Reading a nanobody interface on a cupin barrel

The surface this nanobody covers on its target, a bacterial Cupin 2 conserved barrel domain protein, is a patchwork of strands and loops, with charged side chains scattered among aromatic and aliphatic ones. What follows is a ranked series of variants, each built on the running best and compared with it. All structures and binding effects here are computed predictions, and none is measured.

Target sequence: MQLQTGNLFSFEGTRGVDERIDMLVTGRHVNVERIVSMGHASPEGFWYDDSRAEWVVLLSGAAALEFEEDSMLHDMSPGDYVLIEPHCRHRVAWTHAEEPTVWLAIYCER

Starting nanobody: QLQLVESGGGLVQPGGSLRLSCEASGFTDSIQATYWYRQAPGKQRELVAFIRISGSTGYADSVKGRFTISRDNAKNTVYLQMNSLRPEDTAIYYCVTRAQIDDVDYDYWGKGTPVTVSS

Modelled complex:
């Protein structure tokens, strides 16, 4: 049995026009991914809308999320997390333009 | 190298439905996300929907509640189900797939499939 280890703050690659996504765990009912953003924001009028619940934590950097039903921006600092219920429309309003923002997202079916 | 084949476009009446398909071949294990963009004559290209390898999905406000993106992993195919079509949905629809190869992100574009919604 092979031990799978890693460090969420270790990543390679360059900035792109979209976020870097790495799948860490792929299961029938649970997926875990690391997301790295550098100045990423969702396009105007574009919303995530997923049938699964998402628990997401910001590990480093800074960002703000916007939820369609709550029109207020939700600022996030390292250690902050949000549980996003299925079909709760949300978007990334901004991420830090000068430092990587590292997220860990867990998607689960209920 | 990834190759994308789009299909399913055509002419449809308002209120009708179409299902677009984007079949990927090549290094499909490197795919991170698939996007549907559209571009109407004289307009800027618009992101319509995406699906990430994790299954995370998103949609533009303009298609809220009418379009659904999905993926069939067995066929390496992403679908865009378009319901309740309106004349404003008339555009060329492009499938775009982001793949990570040797820690570098690449975007691969299909040739586009035209959709016309008119009476």
């Amino acid at each position: 049995m092979q031990l799978q280890t890693g460090n969420l703050f270790s990543f390679e690659g360059t900035r792109g026009v979209d976020e870097r996504i790495d799948m860490l765990v792929t299961g029938r009912h649970v997926n875990v991914e690391r997301i790295v953003s550098m100045g990423h924001a969702s396009p105007e009028g574009f919303w995530y809308d997923d049938s699964r619940a998402e628990w997401v934590v910001l590990l480093s950097g800074a960002a703000a999320l916007e939820f369609e039903e709550d029109s207020m921006l939700h600022d996030m600092s390292p250690g902050d997390y949000v549980l996003i219920e299925p079909h709760c429309r949300h978007r990334v309003a901004w991420t830090h333009a000068e430092e990587p923002t590292v997220w860990l997202a867990i998607y689960c079916e209920r | 190298q990834l190759q994308l084949v789009e299909s399913g476009g055509g002419l449809v009446q308002p209120g009708g439905s179409l299902r677009l398909s984007c079949e990927a071949s090549g290094f499909t294990d490197s795919i991170q996300a698939t996007y549907w963009y559209r571009q109407a004559p004289g307009k800027q290209r618009e992101l319509v929907a995406f699906i990430r390898i994790s299954g995370s999905t998103g949609y533009a406000d303009s298609v809220k509640g009418r379009f659904t993106i999905s993926r069939d992993n067995a066929k390496n195919t992403v679908y865009l189900q378009m319901n309740s079509l309106r004349p404003e949905d008339t555009a060329i629809y492009y499938c775009v797939t982001r793949a990570q190869i040797d820690d570098v992100d690449y975007d691969y574009w299909g040739k586009g499939t035209p959709v016309t919604v008119s009476s």

Numbering runs sequentially along each chain, with no antibody scheme applied. Substitutions are always in the binder.

Q: In what direction, if any, would S56→A move predicted binding?

A: Upward. This CDR2 residue rests against target Y107 as either serine or alanine. The serine hydroxyl has no hydrogen bond to the target, so a plain methyl may suit the aromatic neighbour better. A56 is carried forward.

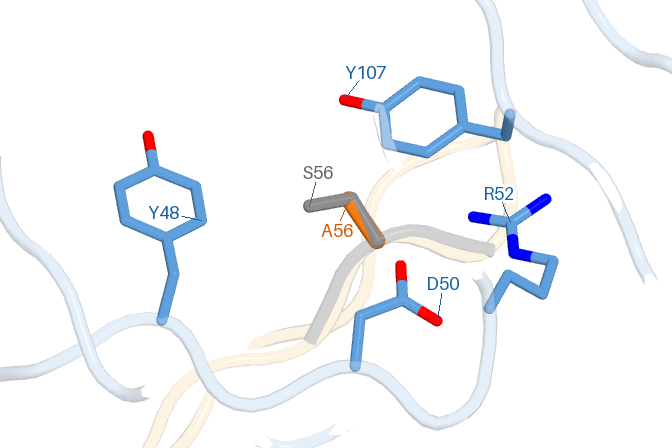
S56→A beside target Y48, D50, R52 and Y107, with the old side chain gray, the new one orange and target residues blue. Each close-up shows one of several predicted models, with close polar atoms joined by dashes; the text goes by what most predictions agree on, which may be fewer bonds.

Q: Quick check on Q32→Y, Y35→N and Y59→V together: gain, loss, or wash?

A: A large predicted loss. In CDR1, position 32 trades a hydrogen bond to the backbone of target I21 for packing, while position 35 has no steady contact either way. In CDR2, V59 keeps the backbone pairing with target W47 but loses tyrosine's contact with target D49. No single substitution can be blamed.

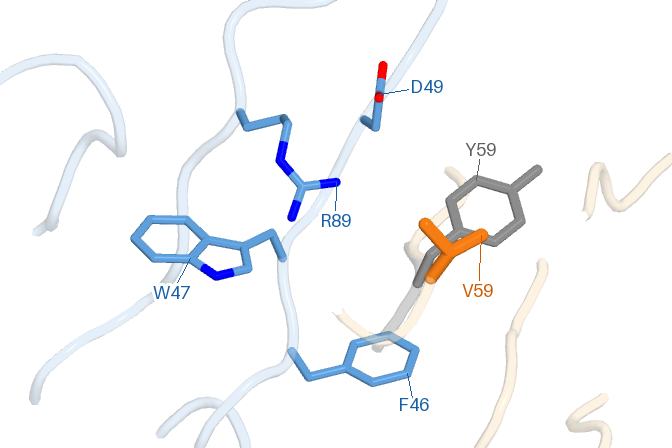
Y59→V with target F46, W47, D49 and R89.

Q: Can D105→R be regarded as beneficial for engaging the target?

A: No, it is predicted to be highly detrimental. D105 in CDR3 only grazes target E19 and R20. Arginine settles against target V17, and binder G55 gains a backbone hydrogen bond to target R52. These contacts don't explain the drop, though reversing the charge near target R15 and R20 might.

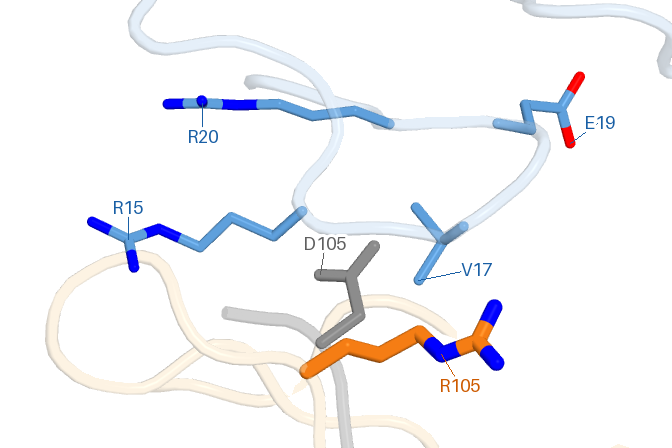
D105→R with target R15, V17, E19 and R20.

Q: Relative to the running best, is the variant with A56→S, T57→A and Q100→Y modelled as tighter or looser?

A: Looser. In CDR2, A57 still pairs with the backbone of target D49 but lacks threonine's additional hydrogen bond. In CDR3, Y100 packs against and hydrogen-bonds to target R20, which glutamine hardly reaches. S56 still touches target Y107, but undoes a favorable substitution and may account for part of the decline.

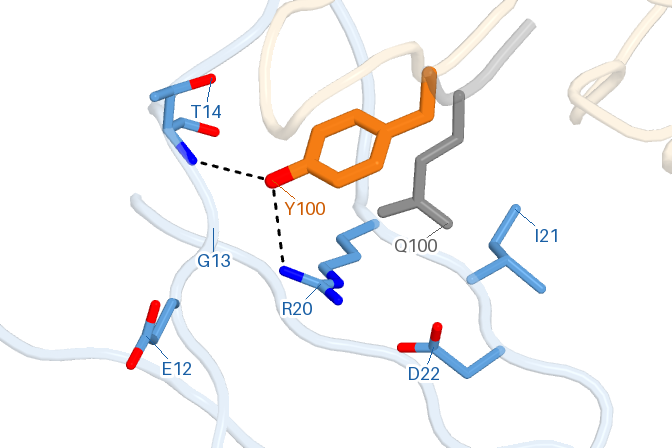
Q100→Y near target E12, R20, I21 and D22.

Q: Could R52→H, A56→I and G58→V weaken the interaction?

A: Yes, they are expected to weaken it greatly. Binder R52 forms salt bridges with target E19 and E33 and lies against target I21 and Y48. Histidine is shorter and mostly neutral, while the other two substitutions add bulk where CDR2 approaches the target. Any could hurt, and the variant cannot be placed reliably enough to read new contacts.

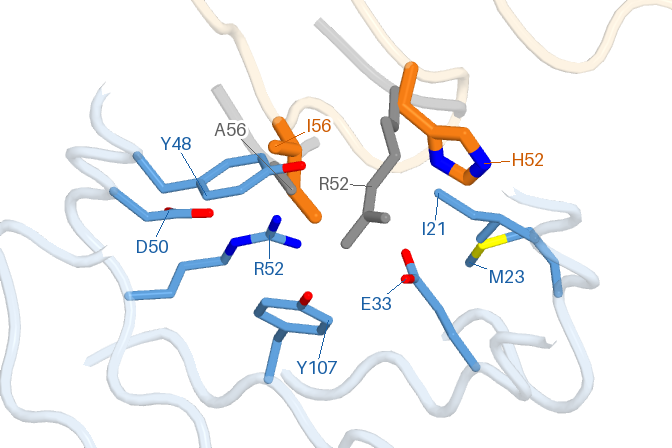
Binder R52→H and A56→I with target I21, E33, Y48 and Y107 among the surrounding residues.

Q: Which way, if any, would Y59→N move predicted binding?

A: Downward. Asparagine preserves the backbone pairing with target W47 and adds a hydrogen bond to target R89, and binder Y35 gains one to target D18. Packing against target D49 disappears, however. A small polar side chain may be a poor exchange for nonpolar surface here.

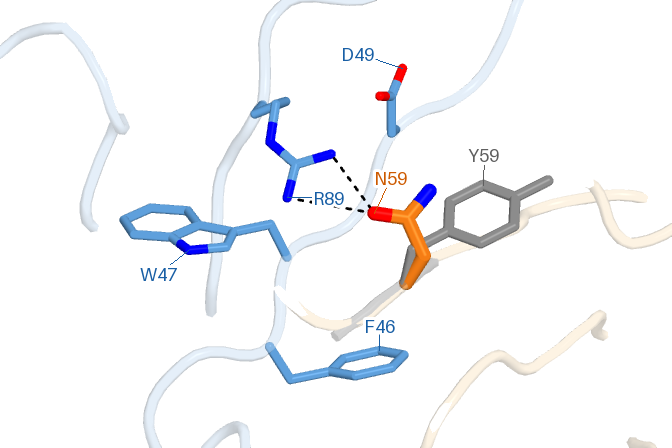
Y59→N with target F46, W47, D49 and R89.

Q: Quick check on S54→Y, Y59→M and D103→H: gain, loss, or wash?

A: A predicted gain. In CDR2, Y54 gives up serine's hydrogen bond to target E33 and contact with target Y107, but spans target M23 and T26. M59 retains only the backbone pairing with target W47. In CDR3, H103 keeps a backbone hydrogen bond to target R20, shedding both the salt bridge to it and a close approach to the like-charged target E12. Binder Y35 also engages target V17 and D18. This comparison cannot divide the credit, and all three substitutions join the running best.

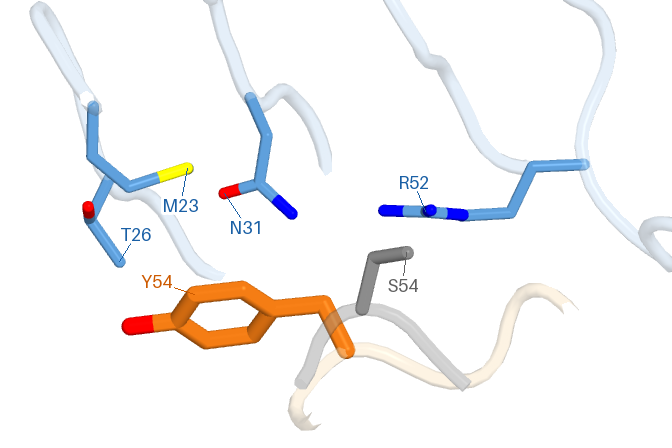
S54→Y with target M23, T26, N31 and R52, the old binder laid onto the new pose.

Q: Can M59→Y be considered beneficial?

A: No, the prediction is strongly detrimental. Tyrosine regains its contact with target D49, but binder Q32 loses its hydrogen bond to target I21, and binder Y35 stops packing against target V17 and D18. In this setting, flexible methionine may let CDR1 seat better than a rigid ring does.

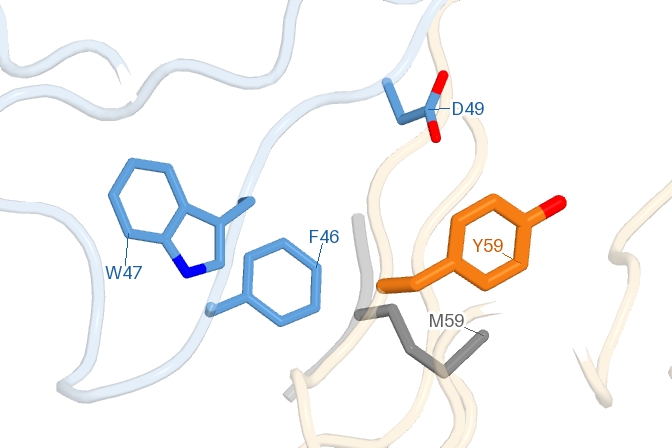
M59→Y with target F46, W47 and D49.

Q: Against the running best, is the Y54→S variant predicted to be tighter or looser?

A: Much looser. Serine recovers the hydrogen bond to target E33 but no longer reaches target T26. Binder Q32 and A56 also lose their holds on target I21 and D50, respectively. The ring's packing appears to be worth more than the recovered bond.

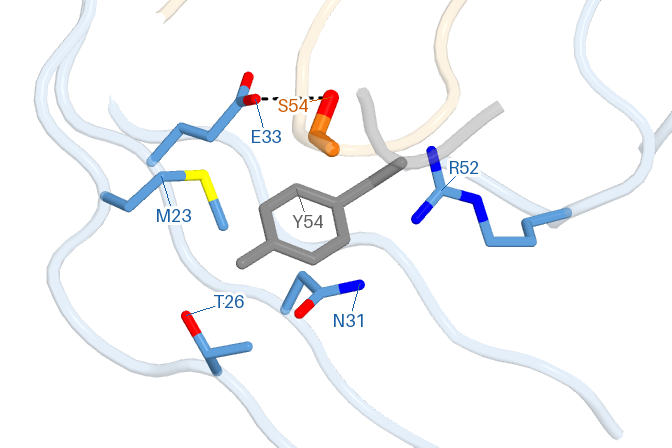
Y54→S with target M23, T26, N31, E33 and R52.

Q: Could Y54→S combined with Q100→Y and H103→D weaken the interaction?

A: Yes, a large weakening is predicted. Y100 adds packing against target R20 and I21, and D103 restores the salt bridge to target R20 along with the like-charge approach to target E12. S54 again loses target T26. That substitution is costly alone, so the result says little about the other two.

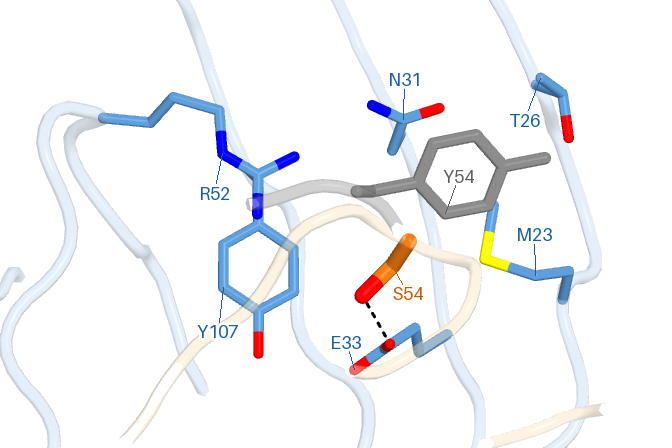
Y54→S with target M23, T26, N31, E33, R52 and Y107.

Q: In what direction, if any, would D105→S move computed binding?

A: Sharply downward. Aspartate only brushes target R15, E19 and R20, yet the serine variant has no dependable docked arrangement. Since removing and reversing the charge both hurt, D105 may supply longer-range attraction to the target's arginines.

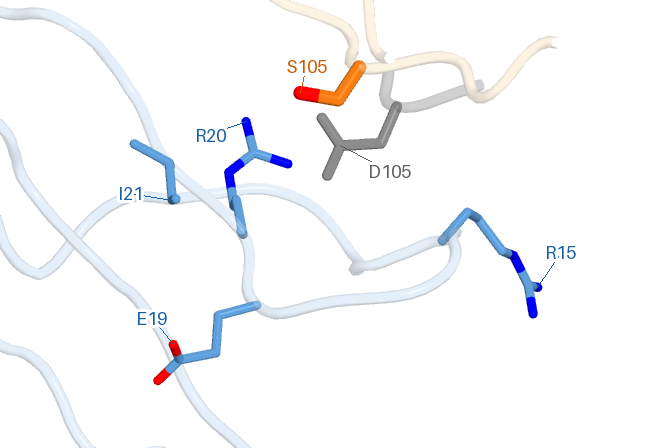
D105→S with target R15, E19, R20 and I21.

Q: Quick check on Y54→W: gain, loss, or wash?

A: A large modelled loss. Tryptophan keeps target M23 and spreads onto target N31, R52 and Y107, but loses target T26 and the backbone hydrogen bond to target R52. Binder Q32 and Y35 lose their hydrogen bonds too. The larger ring may nudge the nanobody out of position.

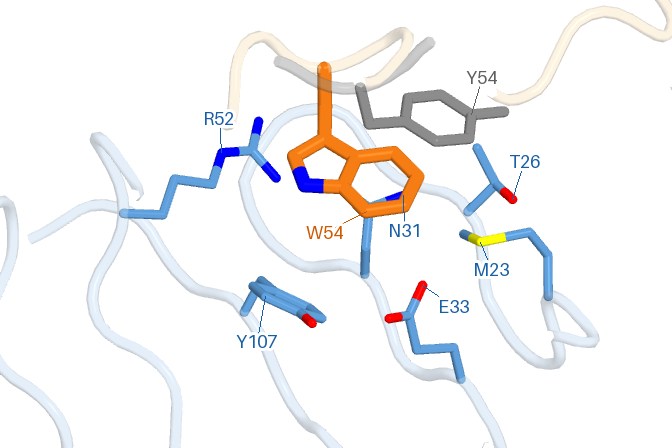
Y54→W with target M23, T26, N31, E33, R52 and Y107.

Q: Can F50→S be regarded as beneficial for engaging the target?

A: Yes, it is predicted to help. Phenylalanine in CDR2 lies against target F46 and Y48, which serine scarcely reaches. The contacts don't explain the gain, although relief of crowding is possible. S50 is carried forward.

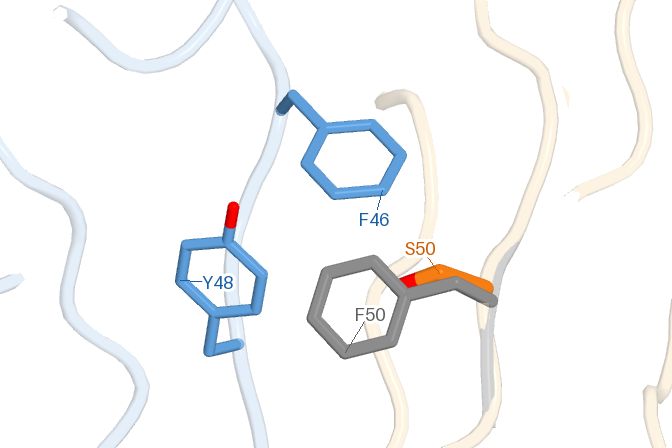
F50→S with target F46 and Y48.

Q: Relative to the running best, is the D107→M variant modelled as tighter or looser?

A: Much looser. D107 in CDR3 sits against target V17 and hydrogen-bonds to its backbone. Methionine makes only glancing contact, and binder Y35 lets go of target V17 and D18. Aspartate may hold this target loop where Y35 can meet it.

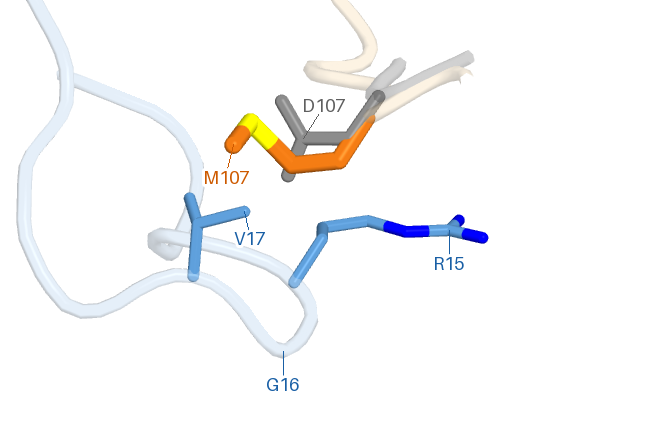
D107→M with target R15, G16 and V17.

Q: Could D107→G weaken the interaction?

A: Yes, the predicted weakening is large. The hydrogen bond to target V17 and the contacts of binder Y35 vanish again. New contacts, including a backbone pairing between binder D105 and target R15, don't compensate. With both methionine and glycine faring badly, the missing carboxylate is a likelier cause than size.

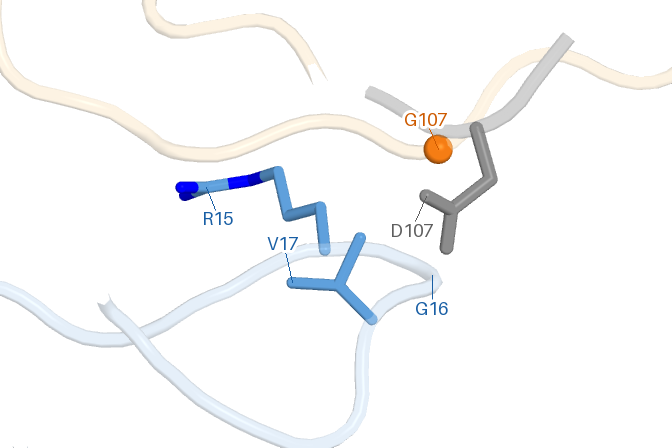
D107→G with target R15, G16 and V17.

Q: Which way, if any, would Y35→H move predicted binding?

A: Steeply downward. Y35 in CDR1 rests against target V17 and D18 and hydrogen-bonds to the latter. Histidine makes no lasting contact, and binder R98 loses its hydrogen bond to the backbone of target R15. The shorter side chain probably cannot span the gap.

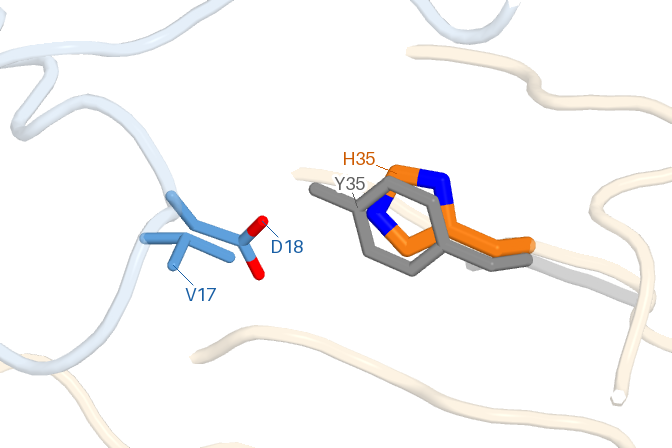
Y35→H with target V17 and D18.

Q: Quick check on T57→I: gain, loss, or wash?

A: A predicted wash. Both residues pair with target D49 backbone to backbone, which may be why the swap matters little. Binder Y54 gains a backbone hydrogen bond to target R52 without evident benefit. The running best keeps T57.

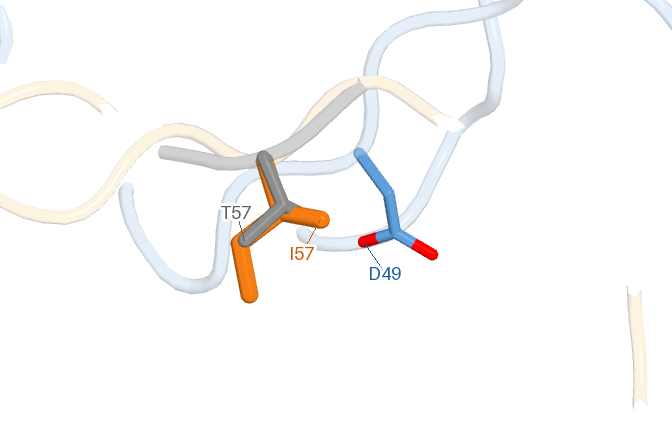
T57→I with target D49.

The best design overall carries F50→S, S54→Y, S56→A, Y59→M and D103→H. It ranks far above the start in predicted binding, and its interface is modelled with confidence.

Final nanobody: QLQLVESGGGLVQPGGSLRLSCEASGFTDSIQATYWYRQAPGKQRELVASIRIYGATGMADSVKGRFTISRDNAKNTVYLQMNSLRPEDTAIYYCVTRAQIDHVDYDYWGKGTPVTVSS

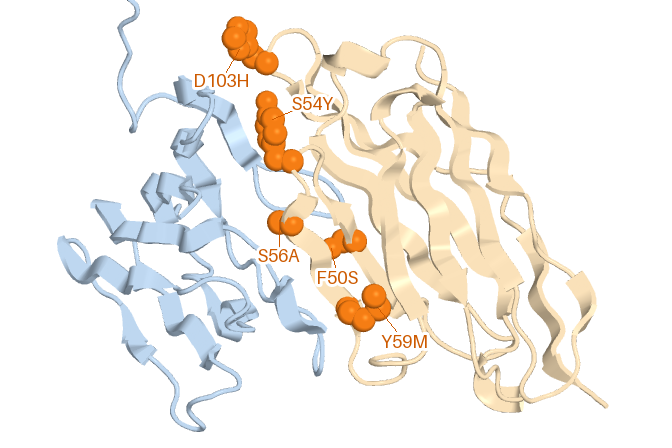
The final complex, with the target pale blue, the binder pale orange and side chains that differ from the start as orange spheres.

So what does this target want? Around its V17 and D18 loop, the predictions favor tyrosine at binder position 35 and aspartate at 107, with binder R98 bonding to the loop's backbone. They also favor aspartate at 105, despite its faint contacts. Next door, binder Q32, Q100 and H103 hydrogen-bond to the target strand at R20 and I21, though none is tested alone.

In CDR2, positions 57 and 59 pair with the backbone of target D49 and W47. The predictions favor serine over phenylalanine at 50, tyrosine over serine or tryptophan at 54, alanine at 56 and flexible, nonpolar methionine at 59, while 57 accepts threonine or isoleucine. Binder R52 and the framework residues D61 and K64 supply modelled salt bridges to target E33, R89 and E68, respectively.

The predictions argue against removing the aspartates at 105 and 107, shortening the side chain at 35, or adding a bulky ring that gains local contacts while CDR1 loses its own.